# Fitting a nanobody to a helical face of a DUF2274 protein

A surface that mixes small hydrophobic side chains with charged ones poses a chemical problem: a binder must cover the nonpolar patches without stranding the charges away from water or a partner. The helices and adjoining loops of a DUF2274 domain-containing protein from Alphaproteobacteria presented such a surface to a nanobody (VHH). All structures and effects described here were computed with a structural model and, though plausible, have not been verified by experiment.

Target sequence: MAKLKISELPDEKPVKITVELPANVFRDLQTYAEAVGRHSDRPANDLGRLASAMVARFMATDRAFAKSKRTPALKAK

Starting nanobody: QLQLVETGGGLVKPGGSLRLSCVVSGFTVSTNFMAWVRQAPGKELEWVSTIMSLFDLRYYEDSVRGRFTISTDNAKNTLYLQMSSLKPEDTAVYYCARVGEGFPNDPSGFDPWGQGTQVTVSS

Structure prediction before any mutation:
């Protein structure tokens, strides 16, 4: 029997986690969502999707983390 | 190295359509906020549209809403801007860029940038 581990999941398969935010951070997230929501193509934004996109952007653009992975295909200038 | 290359610009009459393409290498389009920005002659940069395709987020500047559609082909790591009902006011150099930091509609935080493609809307 082959167990499916998180490390073996296809990259596009979502993985759920549960997080807690300090109240001030949550209020900031709401304010951020309101500021960008004026330009959204949808009537309502899901705060969860926005939060997930913010995490994805951090991981994609954090230079220290990209450097620490040390693969030539993933190395930033 | 990070590289963005825009193509698809050209001369078109008012009311016409163009599709701009931005082929990206060195990073993954689908996991980043990706944007189009334009600069008309003698004018400042104007943000046009931003997409974060992994989570289906799309944003448009008011003057292009309903006329322009931002999209991606993630398998080709390519960003698109479908422009319809073009007006002379849309004449500009169009750049693609990654949102590095800040608001997804604020070009001051975008990095890196492509070299741009010229769109001219004229009778």
């Amino acid at each position: 029997m082959a167990k499916l581990k998180i490390s073996e999941l296809p990259d596009e398969k979502p993985v759920k986690i549960t997080v807690e935010l300090p109240a001030n951070v949550f209020r900031d997230l709401q304010t951020y969502a309101e500021a960008v929501g004026r330009h959204s193509d949808r009537p309502a934004n899901d705060l969860g999707r926005l939060a997930s996109a913010m995490v994805a952007r951090f991981m994609a653009t954090d230079r220290a983390f990209a450097k620490s992975k040390r693969t030539p295909a993933l190395k930033a200038k | 190295q990070l590289q963005l290359v825009e193509t698809g610009g050209g001369l078109v009459k008012p009311g016409g359509s163009l599709r701009l393409s931005c082929v990206v290498s060195g990073f993954t389009v689908s996991t980043n906020f990706m944007a189009w920005v334009r600069q008309a002659p003698g004018k400042e940069l104007e943000w046009v549209s931003t997409i974060m395709s992994l989570f289906d987020l799309r944003y448009y500047e008011d003057s292009v809403r309903g006329r322009f559609t931002i999209s991606t082909d993630n398998a080709k790591n390519t960003l698109y801007l479908q422009m319809s009902s073009l007006k002379p006011e849309d004449t500009a150099v169009y750049y693609c860029a990654r949102v590095g930091e800040g608001f997804p509609n604020d070009p001051s935080g975008f990095d890196p940038w492509g070299q741009g493609t010229q769109v001219t809307v004229s009778s």

Numbering is sequential along each chain rather than by an antibody scheme, and residues belong to the nanobody unless marked as the target's.

At the outset, F33 in the first binding loop, CDR1, rested on target A53 and R57. CDR2 ran alongside target H39 to R42 and reached the helix bearing target R49, while F103 and P104 in CDR3 covered target Y32 and V36. Each step added mutations to the working design, meaning the best design so far, and was judged against it.

## CDR2 and its neighboring loops

Step 1 combined N32R with F55H, and predicted affinity decreased sharply. N32 had only grazed target A60 and T61, whereas F55 had lain against target S52 and A53, its backbone hydrogen-bonded to target R49. The variant had no reliable binding pose, so its contacts were unknown. A new positive charge and a more polar ring may have suited this arginine-bearing helix poorly. Neither was kept.

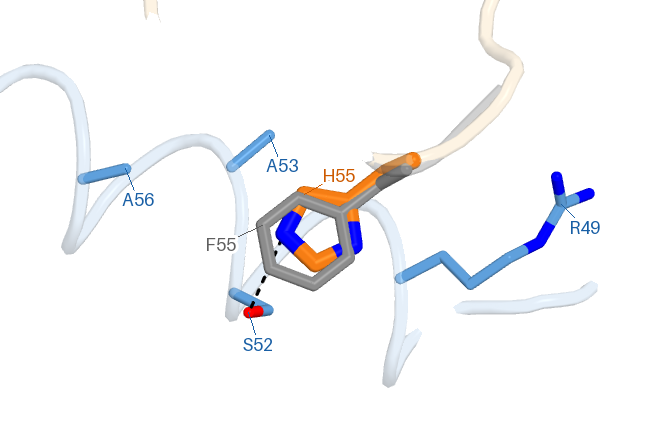
F55H beside target R49, S52, A53 and A56, with the old side chain in gray, the new one in orange and target residues in blue. In every panel, a dashed line is a polar contact in that particular model; the text follows the consensus of the predictions, so the two can differ.

Step 2 introduced D56E, R58T and R98T, with a negative predicted effect. D56 had formed salt bridges with target R42 and R49, R58 had paired backbone to backbone with target D41, and R98 had leaned on target T61. Threonine at 58 removed a positive charge near target R42, but any relief was evidently insufficient. The variant could not be placed with confidence and was discarded.

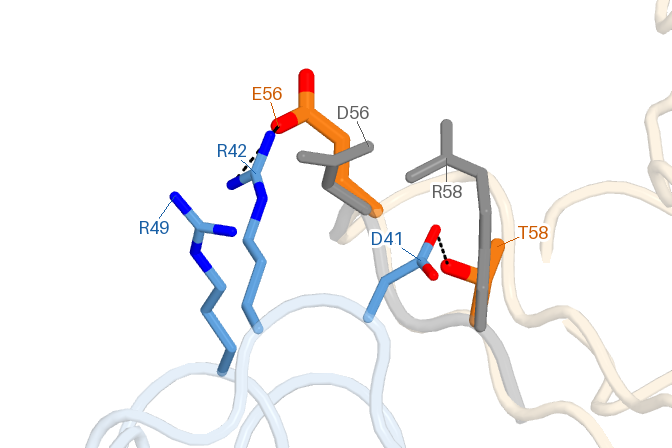
R58T and D56E with target D41, R42 and R49.

In step 3, F33V and F55H produced a large decrease in predicted affinity. No dependable pose emerged. Valine probably could not span target A53 and R57 as the F33 ring had, although histidine at 55 was now common to two large losses and remained equally suspect.

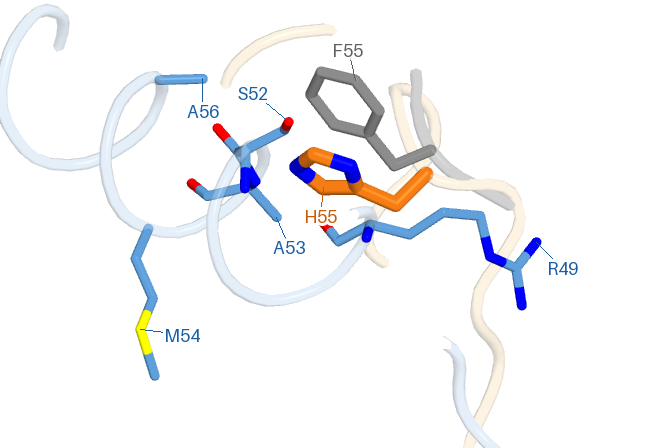
F55H, with the variant laid onto the earlier design's pose, near target R49, S52, A53 and A56.

Step 4 made T31Y, D56E and F103Y, and predicted affinity was essentially unchanged. Position 31 still only skimmed the target. Y103 covered target Y32, A35 and V36 as phenylalanine had, suggesting room for a hydroxyl. E56 kept the negative charge but traded the salt bridges for slight contact with target R42 and R49, so their exact geometry appeared dispensable, unless the other mutations compensated. The starting nanobody remained the working design.

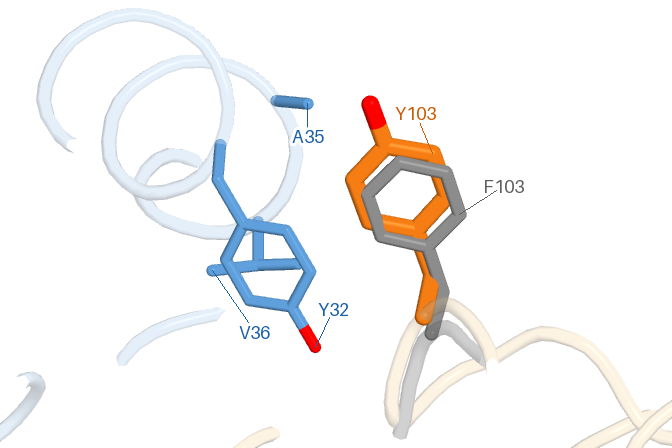
F103Y against target Y32, A35 and V36.

Step 5 paired D56M with P104G, and the predicted effect was strongly negative. Methionine removed the charge facing target R42 and R49, while glycine removed the proline ring that had sat on target Y32 and V36. Lost electrostatic attraction, a floppier CDR3 or both could explain why the model found no convincing arrangement.

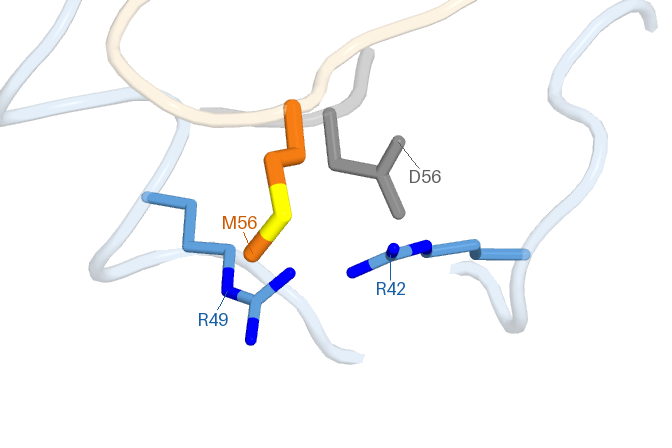
D56M beside target R42 and R49.

## CDR3 and the helical face

Step 6 replaced two glycines through G100R and G102Y, and predicted affinity fell steeply. G100 had brushed target R57 and T61, and the G102 backbone had hydrogen-bonded to target Y32 and R57. Glycine lets a backbone approach closely, so bulky side chains may have crowded the loop off the surface. No trustworthy pose was available to confirm this.

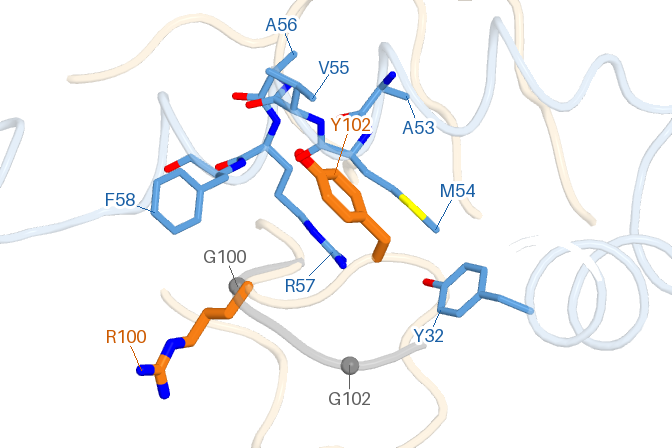
G102Y and G100R, with the variant superimposed on the earlier design's pose, near target Y32 and A53 through F58.

With F55L and F103I in step 7, predicted affinity decreased. Aliphatic side chains replaced the rings that had met target S52 and A53 at one site and target Y32, A35 and V36 at the other. Both positions stayed hydrophobic, pointing to shape as a possible cause, perhaps the branching of isoleucine close to the backbone. The new contacts were unresolved.

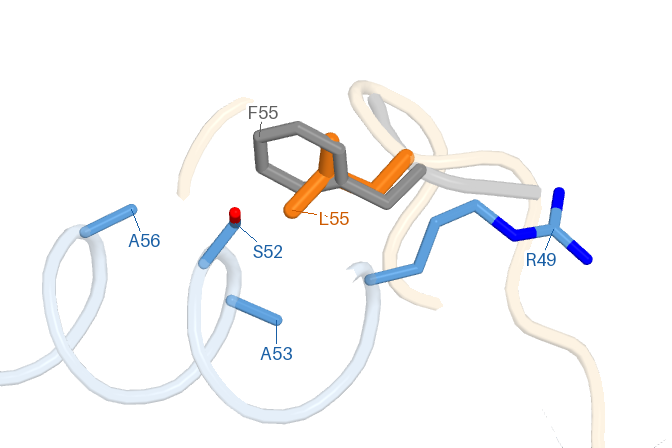
F55L near target R49, S52, A53 and A56.

The predicted effect of step 8, comprising R58L, R98N and G102F, was negative. The arginines had contacted target D41 and T61, respectively, and a ring again replaced the glycine next to target Y32 and R57. Crowding at 102 was plausible, but an uncertain pose and three simultaneous mutations left the cause open.

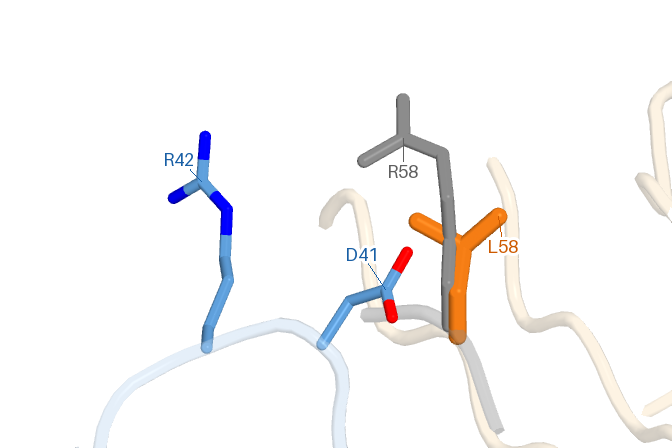
R58L beside target D41 and R42.

Step 9 brought together F33V and F103P, and predicted affinity decreased greatly. The nanobody lost aromatic cover over both target A53 and R57 and the patch around target V36, and it adopted no clear binding mode. Proline next to P104 may also have distorted CDR3.

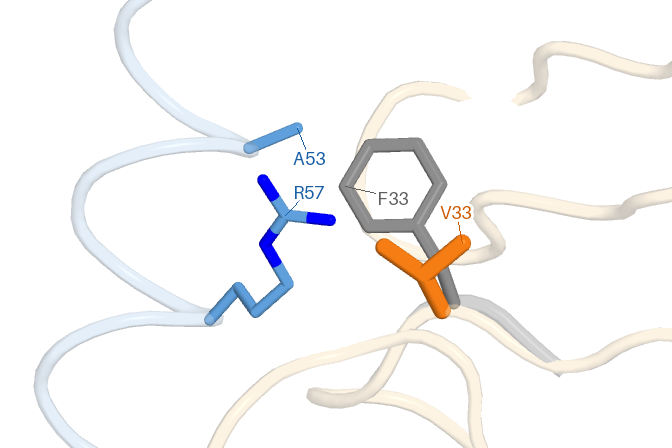
F33V, with the variant overlaid on the earlier design's pose, beside target A53 and R57.

Step 10, T31G with P104F, lowered predicted affinity. T31 had been peripheral, whereas P104 had fitted against target Y32 and V36, making it the likelier source of the loss. Although the variant's geometry was uncertain, the results with glycine and phenylalanine together suggested that proline's compact, constrained shape mattered.

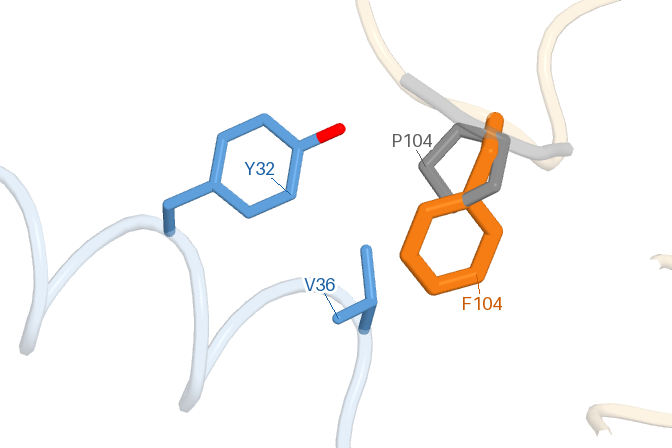
P104F against target Y32 and V36.

## The CDR2 strand and the target's charged loop

Step 11 combined F33Y, Y59I and V99I, with a strongly negative predicted effect. Y59 had stretched across target V36, H39 and S40, a reach isoleucine would struggle to match. F33Y added a hydroxyl near target A53 and R57, and V99I enlarged a residue that had scarcely met the target. Without a reliable pose, these possible costs could not be separated.

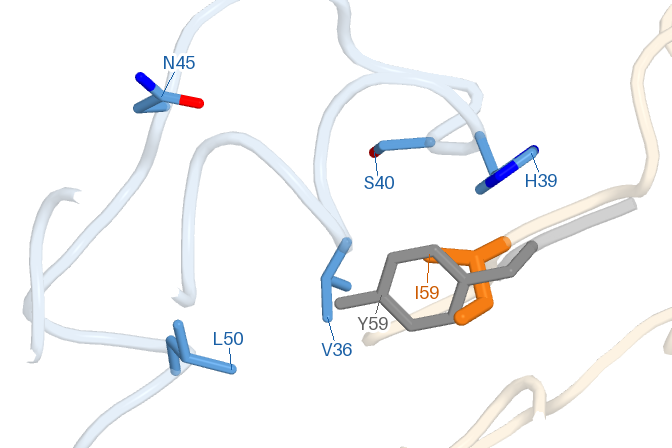
Y59I among target V36, H39, S40, N45 and L50.

In step 12, D56Q and R58G sent predicted affinity sharply down. Glutamine can form hydrogen bonds but cannot offset the charges of target R42 and R49, and glycine may have loosened the strand paired with target D41. The modelled complex was ill-defined. Both neutral replacements of D56 had now accompanied large losses, consistent with a preference for an acid there.

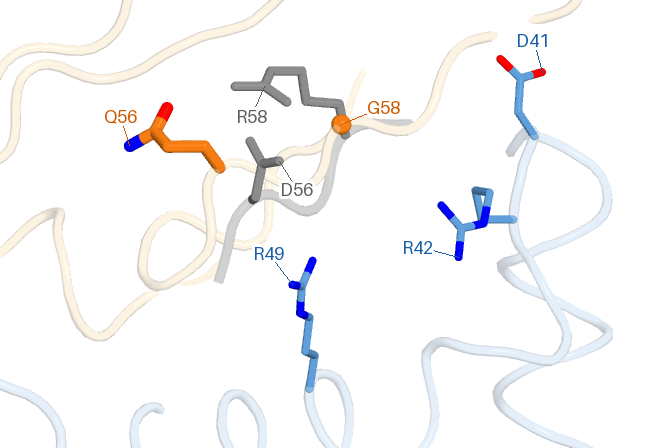
R58G and D56Q with target D41, R42 and R49.

Step 13 made T31A, F55I and L57N, and the predicted effect was negative. L57 had made a hydrophobic contact with target L50, which a polar amide would probably reproduce poorly. The altered shape at 55 or the smaller residue at 31 might also have contributed, and the model gave no firm placement.

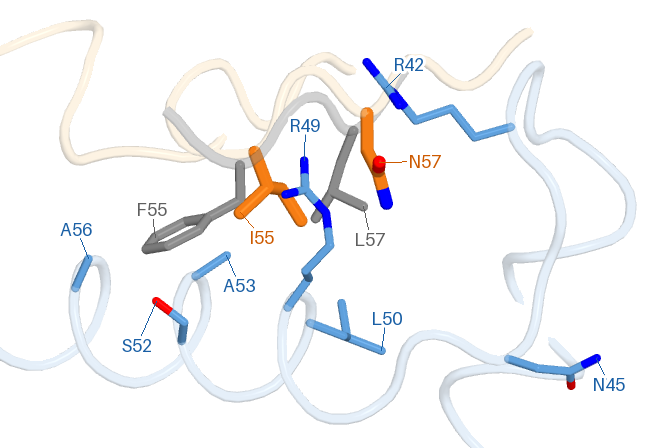
F55I and L57N near target R42, R49, L50, S52 and A53.

After T31R, L57G and E101T in step 14, predicted affinity was much lower. Glycine left no side chain to meet target L50. The other mutations added a positive charge and removed a negative one, both near target R57, which may have compounded the loss. No credible pose was found, and the working design was still the original.

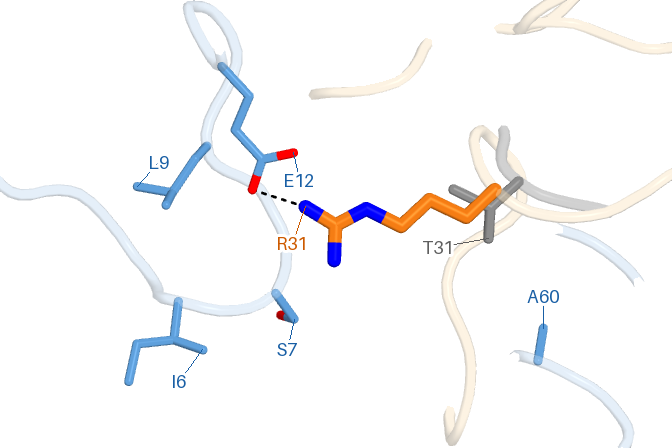
T31R with target I6, S7, L9, E12 and A60.

Step 15 introduced N32D, R58T and N105D, and predicted affinity decreased. D32 gained a salt bridge with target R57, T58 kept the backbone pairing with target D41 and added a hydrogen bond to it, and D105 settled against target H39. R65 also gained a salt bridge with target D41, but lost its hydrogen bond to the backbone of target S40.

Meanwhile, target R57 left F33 and G102 and hydrogen-bonded to the backbones of V99 and G100. That rearrangement may have been costly, but the contacts did not clearly explain the result. Despite the new polar interactions, the mutations were dropped.

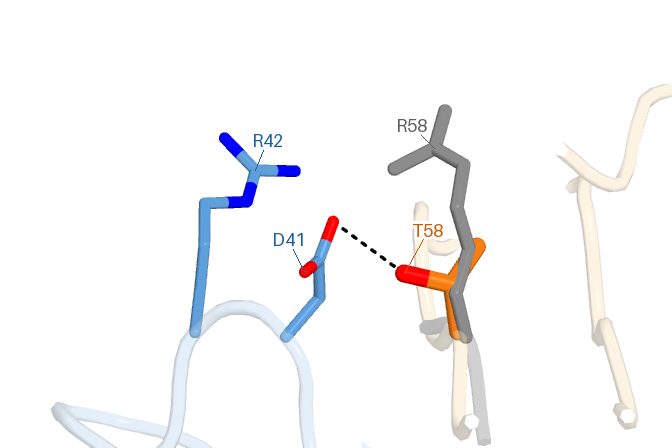
R58T beside target D41 and R42.

## The helical face and its rim

Step 16 combined T31N, F55A and F103L, and predicted affinity increased. N31 remained at the fringe of the interface. A55 kept the backbone hydrogen bond to target R49 and the contact with target A53, giving up only that with target S52. L103 covered target Y32, A35 and V36, as the ring had.

Neither position 55 nor 103 therefore seemed to require an aromatic residue, and the earlier losses there more likely reflected the particular replacements or their companion mutations. These similar contacts did not reveal the source of the gain. All three mutations entered the working design.

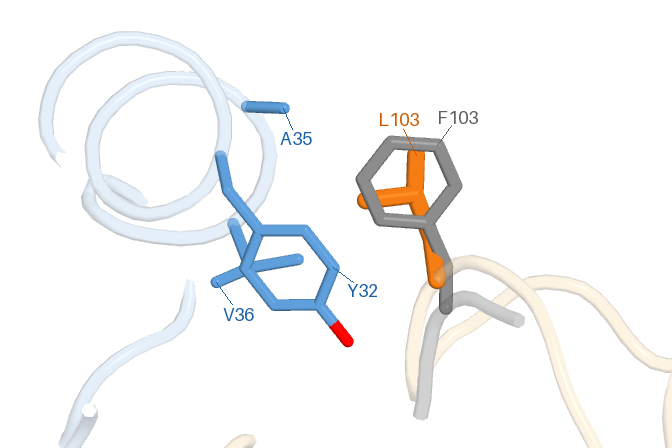
F103L against target Y32, A35 and V36.

Step 17 added S30R and L54Y, with a positive predicted effect. S30 had lacked a steady partner, but R30 reached target E12, a contact between opposite charges that was not modelled as a salt bridge. Where L54 had merely brushed target A56, Y54 lay over target S52 and A56 and hydrogen-bonded to both the side chain and backbone of that serine. Elsewhere, R98 regained contact with target T61, while A55 lost its contact with target A53.

Tyrosine's ring and hydroxyl plausibly suited this partly polar patch, although neither mutation was tested alone. Both were carried forward.

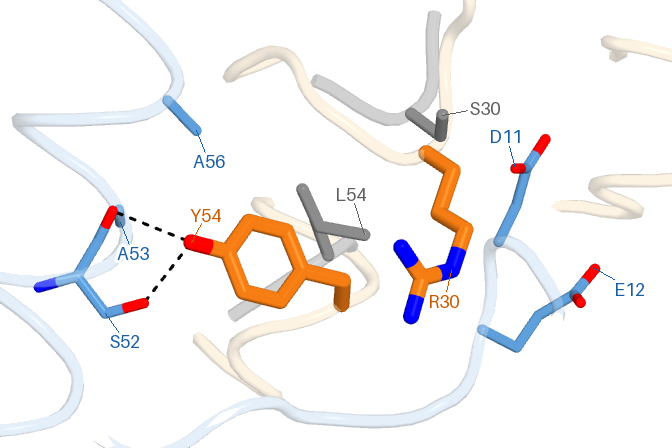
L54Y and S30R with target D11, E12, S52, A53 and A56.

Step 18 applied F33S, L57D and V99L, and predicted affinity decreased sharply. Serine removed the ring over target A53 and R57, aspartate put a charge where leucine had met target L50, and V99L enlarged a side chain that by then rested on target R57. The pose became unreliable, probably through loss of hydrophobic contact, and the mutations were rejected.

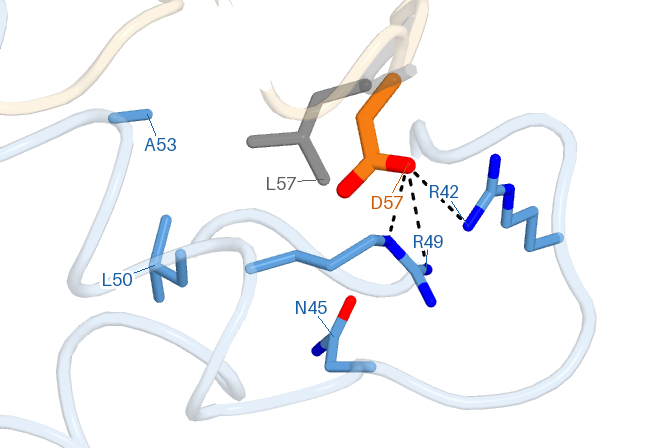
L57D among target R42, N45, R49, L50 and A53.

## The whole interface

The best design came from step 17 and carried S30R, T31N, L54Y, F55A and F103L. Its predicted affinity was far higher than that of the starting nanobody, and its interface was modelled with moderate confidence.

Final nanobody: QLQLVETGGGLVKPGGSLRLSCVVSGFTVRNNFMAWVRQAPGKELEWVSTIMSYADLRYYEDSVRGRFTISTDNAKNTLYLQMSSLKPEDTAVYYCARVGEGLPNDPSGFDPWGQGTQVTVSS

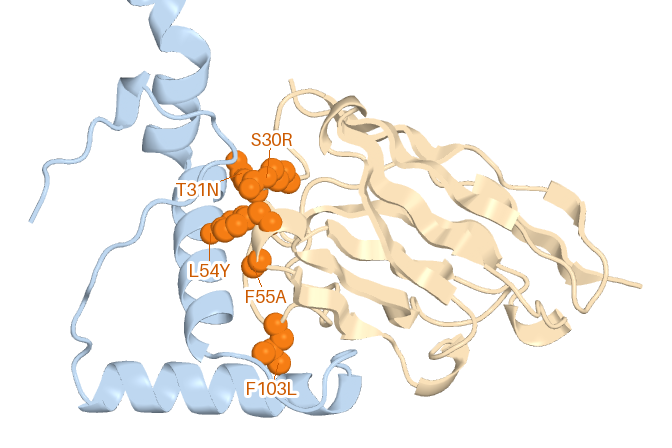
The final complex, with the target in pale blue, the nanobody in pale orange and side chains that differ from the start as orange spheres.

Because mutations always came in groups, preferences at single positions remained inferences. The predictions favored hydrophobic cover for the helices: phenylalanine at 33 over target A53 and R57, leucine at 57 against target L50, and tyrosine at 59 across target V36, H39 and S40. In CDR3 they favored glycine at 102 and proline at 104, flanking a leucine or aromatic residue at 103.

Around the target's charged loop, they favored an acid at 56 facing target R42 and R49, with R58 retained despite the nearby like charge. The backbones of R58 and Y60 paired with target D41 and H39, supported by framework residues W47, D62 and R65. At the rim, the favored combination was arginine at 30, asparagine at 31, tyrosine at 54 and a small alanine at 55.

The predictions disfavored combinations that replaced F33, made position 57 polar or tiny, neutralized D56, exchanged P104 or put bulky side chains on the CDR3 glycines. They favored preserving those central contacts while extending the interface toward target E12, S52 and A56.